# Fitting a minibinder to the strands of a DUF1877 protein

A tyrosine one residue from the end of its chain marks this site on a DUF1877 family protein from Micrococcaceae. Three side chains of the starting 85-residue minibinder gather around it. The structures and outcomes described here all come from computational prediction, and none has been tested experimentally.

Target sequence: MKDTYDAVGQLQLDNPRDWYSAEELNLLLEDPEPSEELWWNTTATREWEQLVSVPQIAQVLQLVTEEGHTFQIEGEEPIDKYAQGARLADGNFMLELAVIDGCAYNMRIAHGPNADQASSHPDEDVEAYGPQSLTLAQTYEVLAGWVSGKGLPPGYGGSIHIYG

Starting binder: SYKEVDLEDIEELEEEIREAIKEAKSEKKKEQLKALLGDLKDLEEEFEEMIEDGLEDDERLRKKLDNRYYMIEDVLERIIESMKK

Co-folded model of the target and the binder:
């Protein structure tokens, strides 16, 4: 597991900004020892199944067919990283990636012209900060990188909500 | 930071979803809300198992379940907003 103490200091997470770039979020998300055993669950299947390959993630997302249907992907116990999300009214996905190390750092992912820029006002103008609404292909791209420990590709970013 | 979630919070959110089902005007929206209610009931079962197993102090499990609760709440708010259009 990556040591989140350095990321907390570099990102000033004791006084968090409203928005972070991919480079900044990758201080939390990159993992040189990613989990080898991942499990997924969706509204339609209502059970945990083992992820057998990275390309299977696209099939998992295709099972999340209706607005309000959700999915989860998580590793073995102890669970210190997971992904979750939902299909939105526009046919895209909400995607959250979480890291738990003392606090839970829940990152909601965006893609767009301003997604890799810091901002203080994400709630007032989602389009100015990059919408937190991803196509299936974008959601797959993010999740494929995430399961491999590579973090977010360029052009993504997001917000952090801190629990605890 | 969000507050820790408890079973009373989950039961209240279930009630909100049931009220939204009553107010939904289309069968598609009712089905979407019923599916979300199912997800929330699955979460409630996980909370009950955590309590039965004496794992309320397992901070990783607690925070994962809290985070899922807040995602479901946000999804409900989005469905309700979409019903106004």
């Amino acid at each position: 597991m990556k040591d989140t103490y350095d990321a907390v200091g570099q990102l000033q997470l004791d006084n968090p900004r409203d928005w972070y770039s991919a480079e900044e979020l990758n201080l939390l998300l990159e993992d040189p020892e990613p989990s080898e055993e991942l499990w997924w669950n969706t509204t339609a299947t209502r059970e945990w199944e083992q992820l057998v390959s990275v390309p299977q993630i696209a099939q998992v997302l295709q099972l999340v067919t209706e607005e309000g249907h959700t999915f989860q992907i998580e590793g073995e116990e102890p669970i210190d990283k997971y992904a979750q999300g939902a299909r939105l009214a526009d046919g895209n996905f909400m995607l959250e990636l979480a890291v738990i190390d003392g606090c839970a750092y829940n990152m909601r992912i965006a893609h767009g012209p301003n997604a890799d820029q810091a901002s203080s006002h994400p709630d007032e103008d989602v389009e100015a900060y990059g919408p937190q609404s991803l196509t299936l292909a974008q959601t797959y791209e993010v999740l494929a990188g995430w399961v491999s420990g590579k973090g977010l590709p360029p052009g993504y970013g997001g917000s952090i909500h801190i629990y605890g | 930071s969000y507050k820790e979630v408890d079973l009373e919070d989950i039961e209240e959110l279930e009630e909100e979803i049931r009220e939204a089902i009553k107010e939904a005007k289309s069968e598609k929206k009712k089905e979407q809300l019923k599916a979300l209610l199912g997800d929330l009931k699955d979460l409630e079962e996980e909370f009950e198992e955590m309590i039965e197993d004496g794992l309320e102090d397992d901070e990783r499990l607690r925070k994962k379940l809290d985070n899922r609760y807040y995602m479901i709440e946000d999804v409900l708010e989005r469905i309700i907003e979409s019903m106004k259009k």

That tyrosine is the target's Tyr163. The binder's helix 3 lies across it and the neighbouring strands, while helix 2 meets target Thr43, Arg46 and Glu67. Each variant edits the running best binder and is compared with it; edits carry forward only if the variant outperforms it.

## The flank along helix 2 and the end of helix 3

Together, p.Lys28Arg, p.Ala35Arg and p.Arg78Asp are expected to reduce affinity sharply. Binder Arg28 gains a salt bridge to target Glu66, and Arg35 rests against target Thr43 and His69. However, Asp78 gives up its contact with target Met94 and brings negative charge near target Glu67. Repulsion may outweigh the gains, though no edit is isolated.

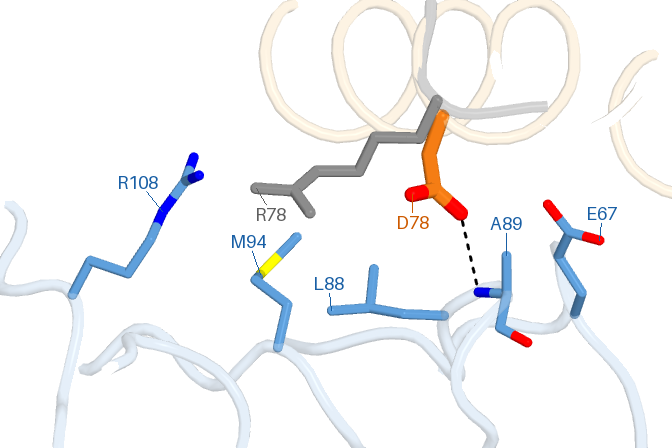
The p.Arg78Asp edit, with the old side chain gray, the new one orange, and target Glu67, Leu88, Ala89, Met94 and Arg108 blue. Throughout, dashed lines are the polar contacts of just the one model drawn; the description keeps to bonds found in a majority of the models.

With p.Asp42Glu, predicted affinity is essentially unchanged. The longer acid keeps the salt bridge to target Arg46 and adds a hydrogen bond to target Asn41, so either length seems to serve.

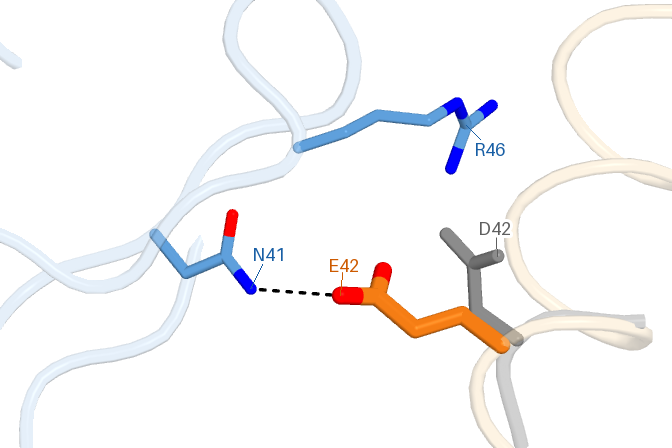
The p.Asp42Glu edit beside target Asn41 and Arg46.

The p.Leu36Phe variant underperforms in silico. Leucine only grazes target Gly68, whereas phenylalanine lies against it. Helix 2 gains other contacts, but binder Ser82 loses its hydrogen bond to target Glu67, suggesting that the ring shifts how the binder sits.

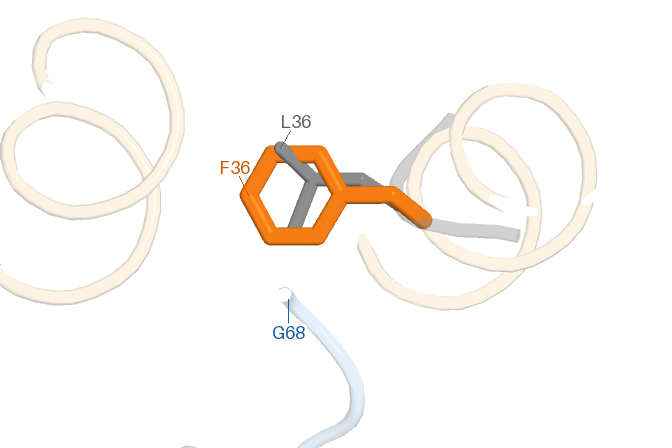
The p.Leu36Phe edit opposite target Gly68.

## The middle of helix 3

Predicted affinity decreases steeply with p.Lys64Asp. A salt bridge to target Glu74 gives way to two neighbouring acids, which probably repel. Binder Lys63 and Arg68 also lose hydrogen bonds, so the disturbance appears to spread along the helix.

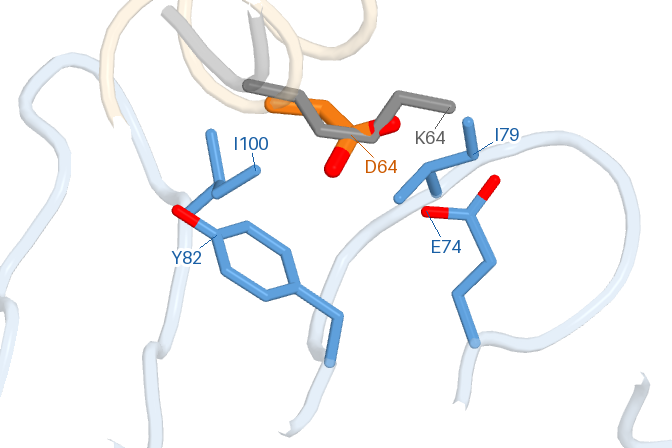
The p.Lys64Asp edit among target Glu74, Ile79, Tyr82 and Ile100.

The p.Tyr70Phe variant performs about as well as the running best in silico. Both rings lean on target Tyr163, which suggests that the binder's hydroxyl contributes little.

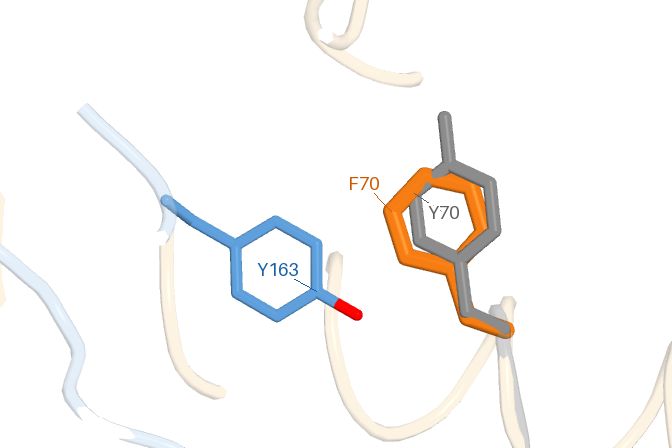
The p.Tyr70Phe edit next to target Tyr163.

The edit p.Arg68Lys is expected to hurt. Both side chains touch target Gln72 and hydrogen-bond to it, so the contacts do not explain the difference.

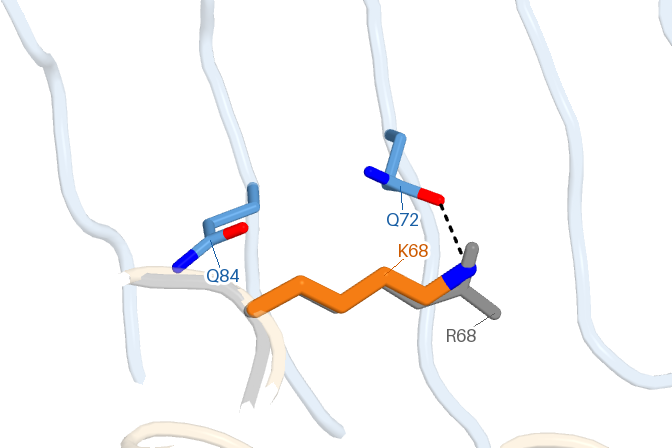
The p.Arg68Lys edit with target Gln72 and Gln84.

## The acidic rim and the polar centre

Combining p.Gln32Glu, p.Ala35Leu and p.Ser82Gly is expected to reduce affinity greatly. Binder Leu35 gains contact with target Thr43 and His69, but Glu32 sits close to target Glu66 and Glu67, and Gly82 loses the hydrogen bond to the latter. Charge repulsion and glycine's tendency to loosen helices are both plausible causes.

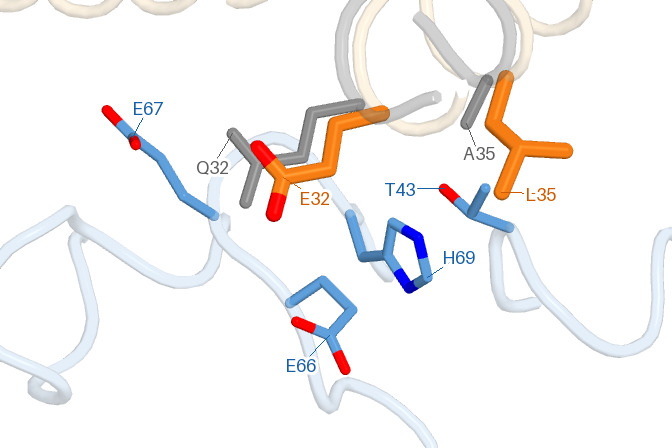
The p.Gln32Glu and p.Ala35Leu edits facing target Thr43, Glu66, Glu67 and His69.

The edit p.Asn67Ser is expected to enhance affinity, and this variant becomes the running best. From the middle of helix 3, serine keeps hydrogen bonds to target Tyr82 and Asn106, drops one to target Tyr163 and adds one to target Gln84. Binder Arg60 also gains hydrogen bonds to the target backbone at Ile79 and Ile100. The shorter side chain may let the helix settle more comfortably over these polar groups.

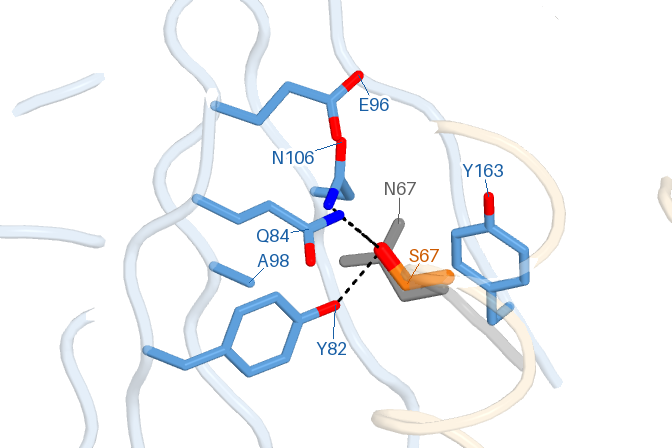
The p.Asn67Ser edit among target Tyr82, Gln84, Asn106 and Tyr163.

Adding p.Leu36Phe, p.Tyr70Ala and p.Asp74Glu to the Ser67 design makes it underperform badly in silico. Binder Glu74 preserves the salt bridge to target Arg108, but Ala70 scarcely reaches target Tyr163. Losing that ring may compound the cost of Phe36, which again presses on target Gly68.

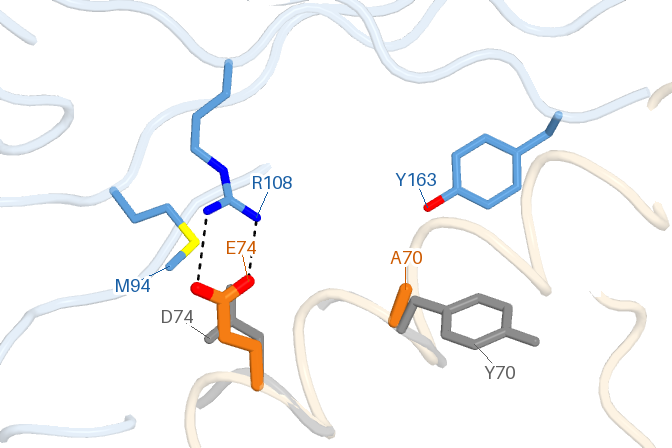
The p.Asp74Glu and p.Tyr70Ala edits with target Met94, Arg108 and Tyr163.

With p.Tyr2Ser, p.Arg60His and p.Ser67His, predicted affinity decreases. In the binder's opening loop, Ser2 largely lets go of target His161 and Tyr163. Binder His60 lacks arginine's hydrogen bonds to the target backbone, and His67 keeps only one of serine's three side-chain hydrogen bonds, to target Tyr82. Any of these losses could matter.

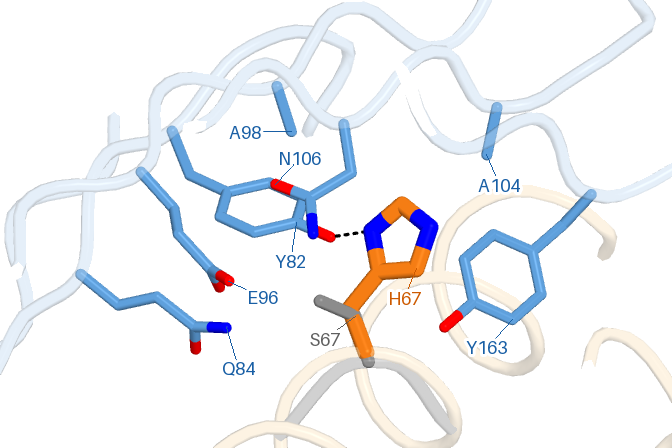
The p.Ser67His edit among target Tyr82, Gln84, Ala104, Asn106 and Tyr163.

## The hydrophobic patch and the threonine pair

Predicted affinity holds steady with p.Arg78Lys. Like arginine, lysine lies along target Leu88 and Met94, near the positive charge of target Arg108. The long, flexible stem they share may be what counts.

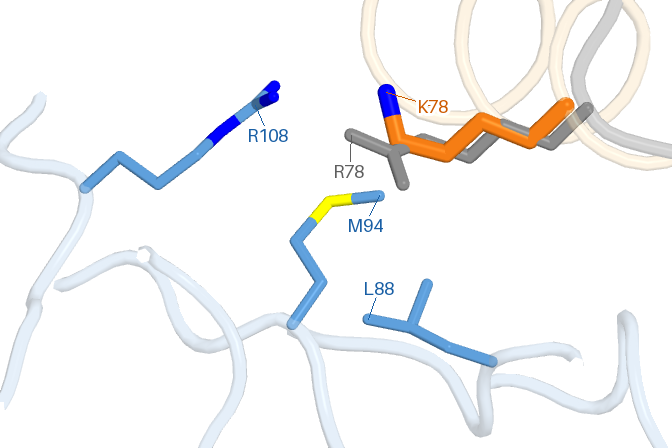
The p.Arg78Lys edit near target Leu88, Met94 and Arg108.

On helix 2, p.Asp39Glu is expected to hurt considerably. Both acids hydrogen-bond to target Thr43 and Thr70, so no missing bond accounts for the drop. Perhaps the extra methylene strains a close fit.

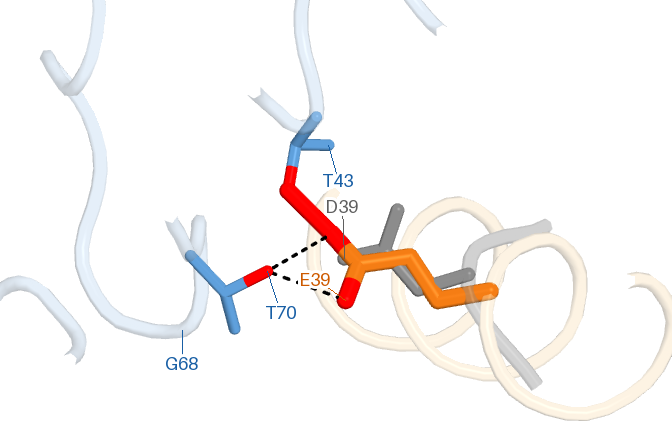
The p.Asp39Glu edit beside target Thr43, Gly68 and Thr70.

## Around the target's C-terminal tyrosine

The variant carrying p.Lys64Tyr, p.Ser67Gly and p.Arg78Thr roughly matches the running best in silico. Binder Tyr64 replaces the salt bridge to target Glu74 with a hydrogen bond and still touches target Ile79 and Tyr82. Binder Gly67 retains only a backbone hydrogen bond to target Gln84, and Thr78 makes little contact. Gains and losses may cancel, or each may be small.

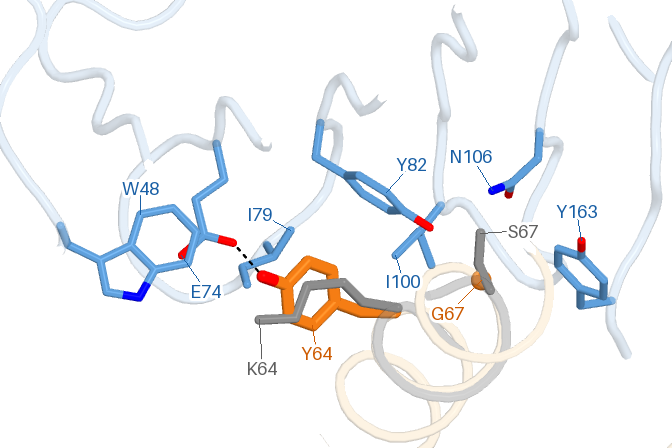
The p.Lys64Tyr and p.Ser67Gly edits with target Glu74, Ile79, Tyr82, Asn106 and Tyr163.

Together, p.Gln32His, p.Asp58Val and p.Lys63Arg are expected neither to help nor to hurt. Binder His32 hydrogen-bonds to target Glu66 and Glu67, Val58 removes a loop charge near target Glu77, and Arg63 bonds to the backbone of target Tyr163 instead of Gly102. The contacts look attractive and leave the lack of benefit unexplained.

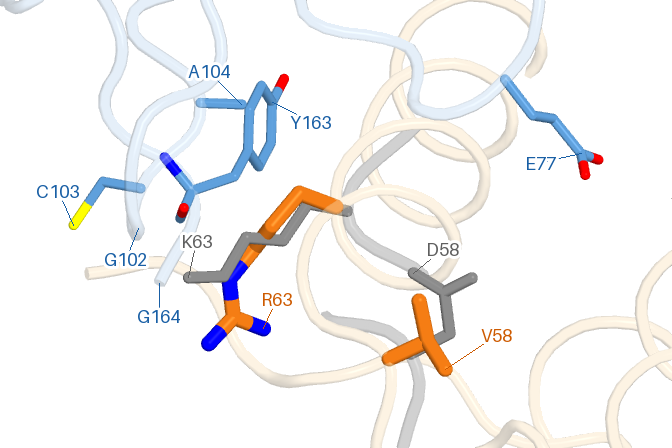
The p.Lys63Arg and p.Asp58Val edits with target Glu77, Gly102, Ala104, Tyr163 and Gly164.

After p.Tyr2Gly, predicted affinity stays about level. Contact with target His161 and Tyr163 almost disappears, implying that this binder tyrosine bears little of the load.

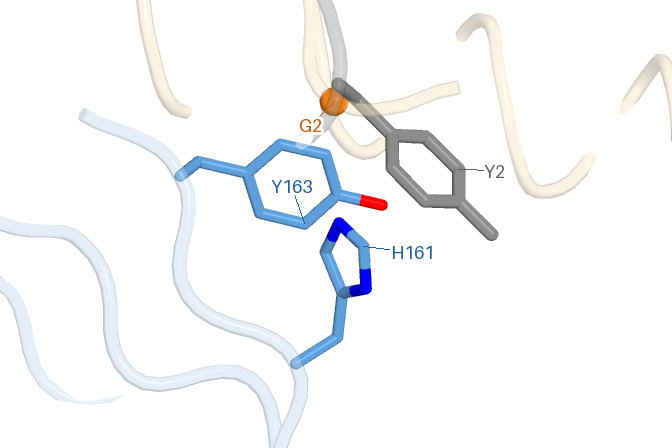
The p.Tyr2Gly edit near target His161 and Tyr163.

## Helix 3 over the target's methionine and leucine

The p.Arg78Ile variant underperforms in silico. Isoleucine only brushes target Leu88 and Met94, so hydrophobicity may be no substitute for reach. Threonine loses the same contacts without a net penalty, although its companion edits could mask one.

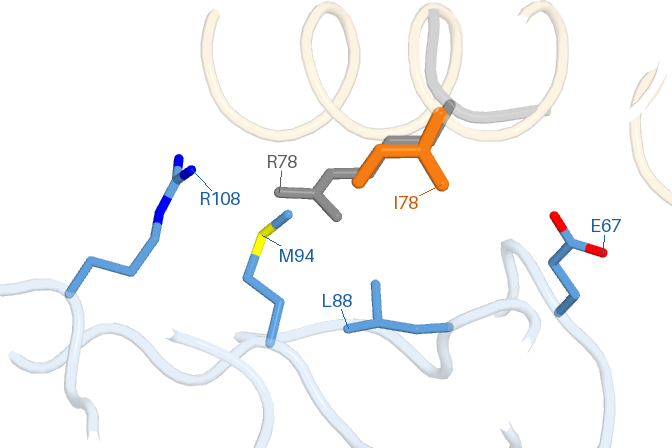
The p.Arg78Ile edit with target Glu67, Leu88, Met94 and Arg108.

When p.Arg78Gln, p.Ile79Asn and p.Ser82Asp come together, predicted affinity decreases sharply. Binder Gln78 reaches target Leu88 but no longer Met94, while Asn79 still touches target Glu67. Binder Asp82 trades a hydrogen bond to that glutamate for a nearby like charge, again suggesting repulsion at this rim.

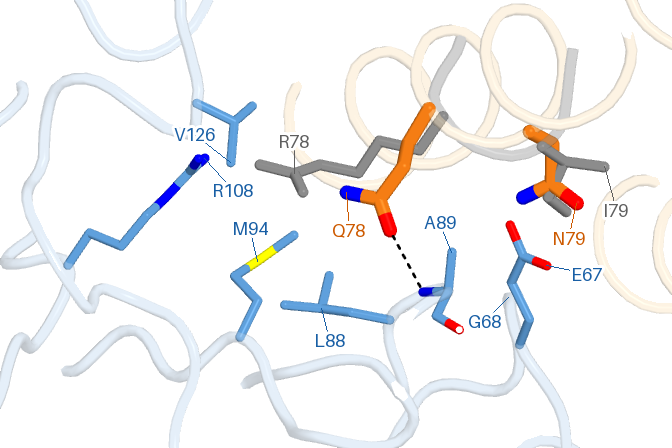
The p.Arg78Gln and p.Ile79Asn edits near target Glu67, Gly68, Leu88, Ala89 and Met94.

The combination of p.Gln32Asn, p.Lys63Tyr and p.Met71Phe outperforms the running best in silico and replaces it. Binder Asn32 hydrogen-bonds to the backbone of target Glu67 without adding charge, and Tyr63 lies against target Cys103, Tyr163 and Gly164. Binder Phe71 leaves target Thr70, keeps target Gln84, Gly85 and Met94, and reaches target Ala86 and Glu96. A flat ring may suit the surface over small glycine and alanine residues, but no single edit can take the credit.

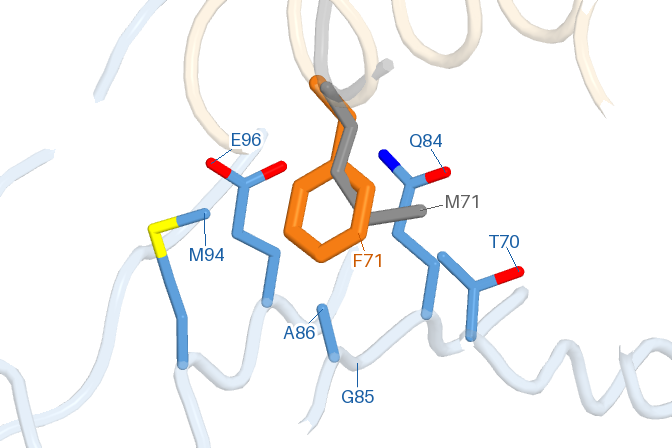
The p.Met71Phe edit over target Thr70, Gln84, Gly85, Ala86, Met94 and Glu96.

## The whole interface

The best design overall carries p.Gln32Asn, p.Lys63Tyr, p.Asn67Ser and p.Met71Phe. It outperforms the starting binder in silico, and its interface is predicted with confidence.

Final binder: SYKEVDLEDIEELEEEIREAIKEAKSEKKKENLKALLGDLKDLEEEFEEMIEDGLEDDERLRYKLDSRYYFIEDVLERIIESMKK

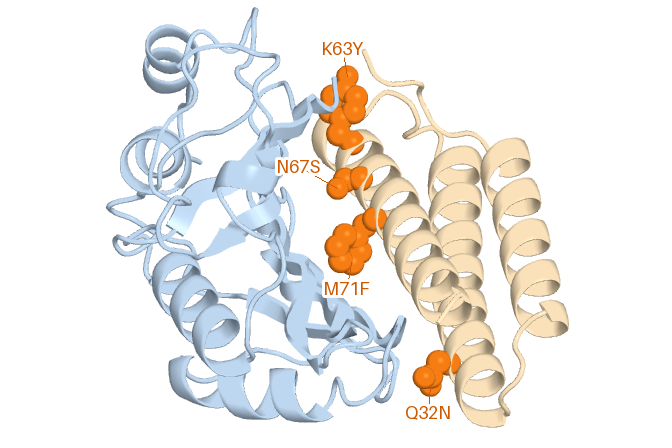
The final complex, with the target pale blue, the binder pale orange and side chains that differ from the start as orange spheres.

The predictions favor an interface carried by binder helix 3, with a small hydrogen-bonding serine at 67, arginine at 68 and a long, flexible arginine or lysine at 78. Position 64 suits a partner for target Glu74, such as lysine or possibly tyrosine. Either tyrosine or phenylalanine serves at 70, and aromatics at 63 and 71 are favored as a set with Asn32. On binder helix 2, position 39 prefers the short aspartate, while 42 accepts either acid.

The predictions argue against phenylalanine at binder position 36 and, most consistently, against new acids facing the target's glutamates. That evidence is direct at binder position 64 and comes from combined edits at 32, 78 and 82.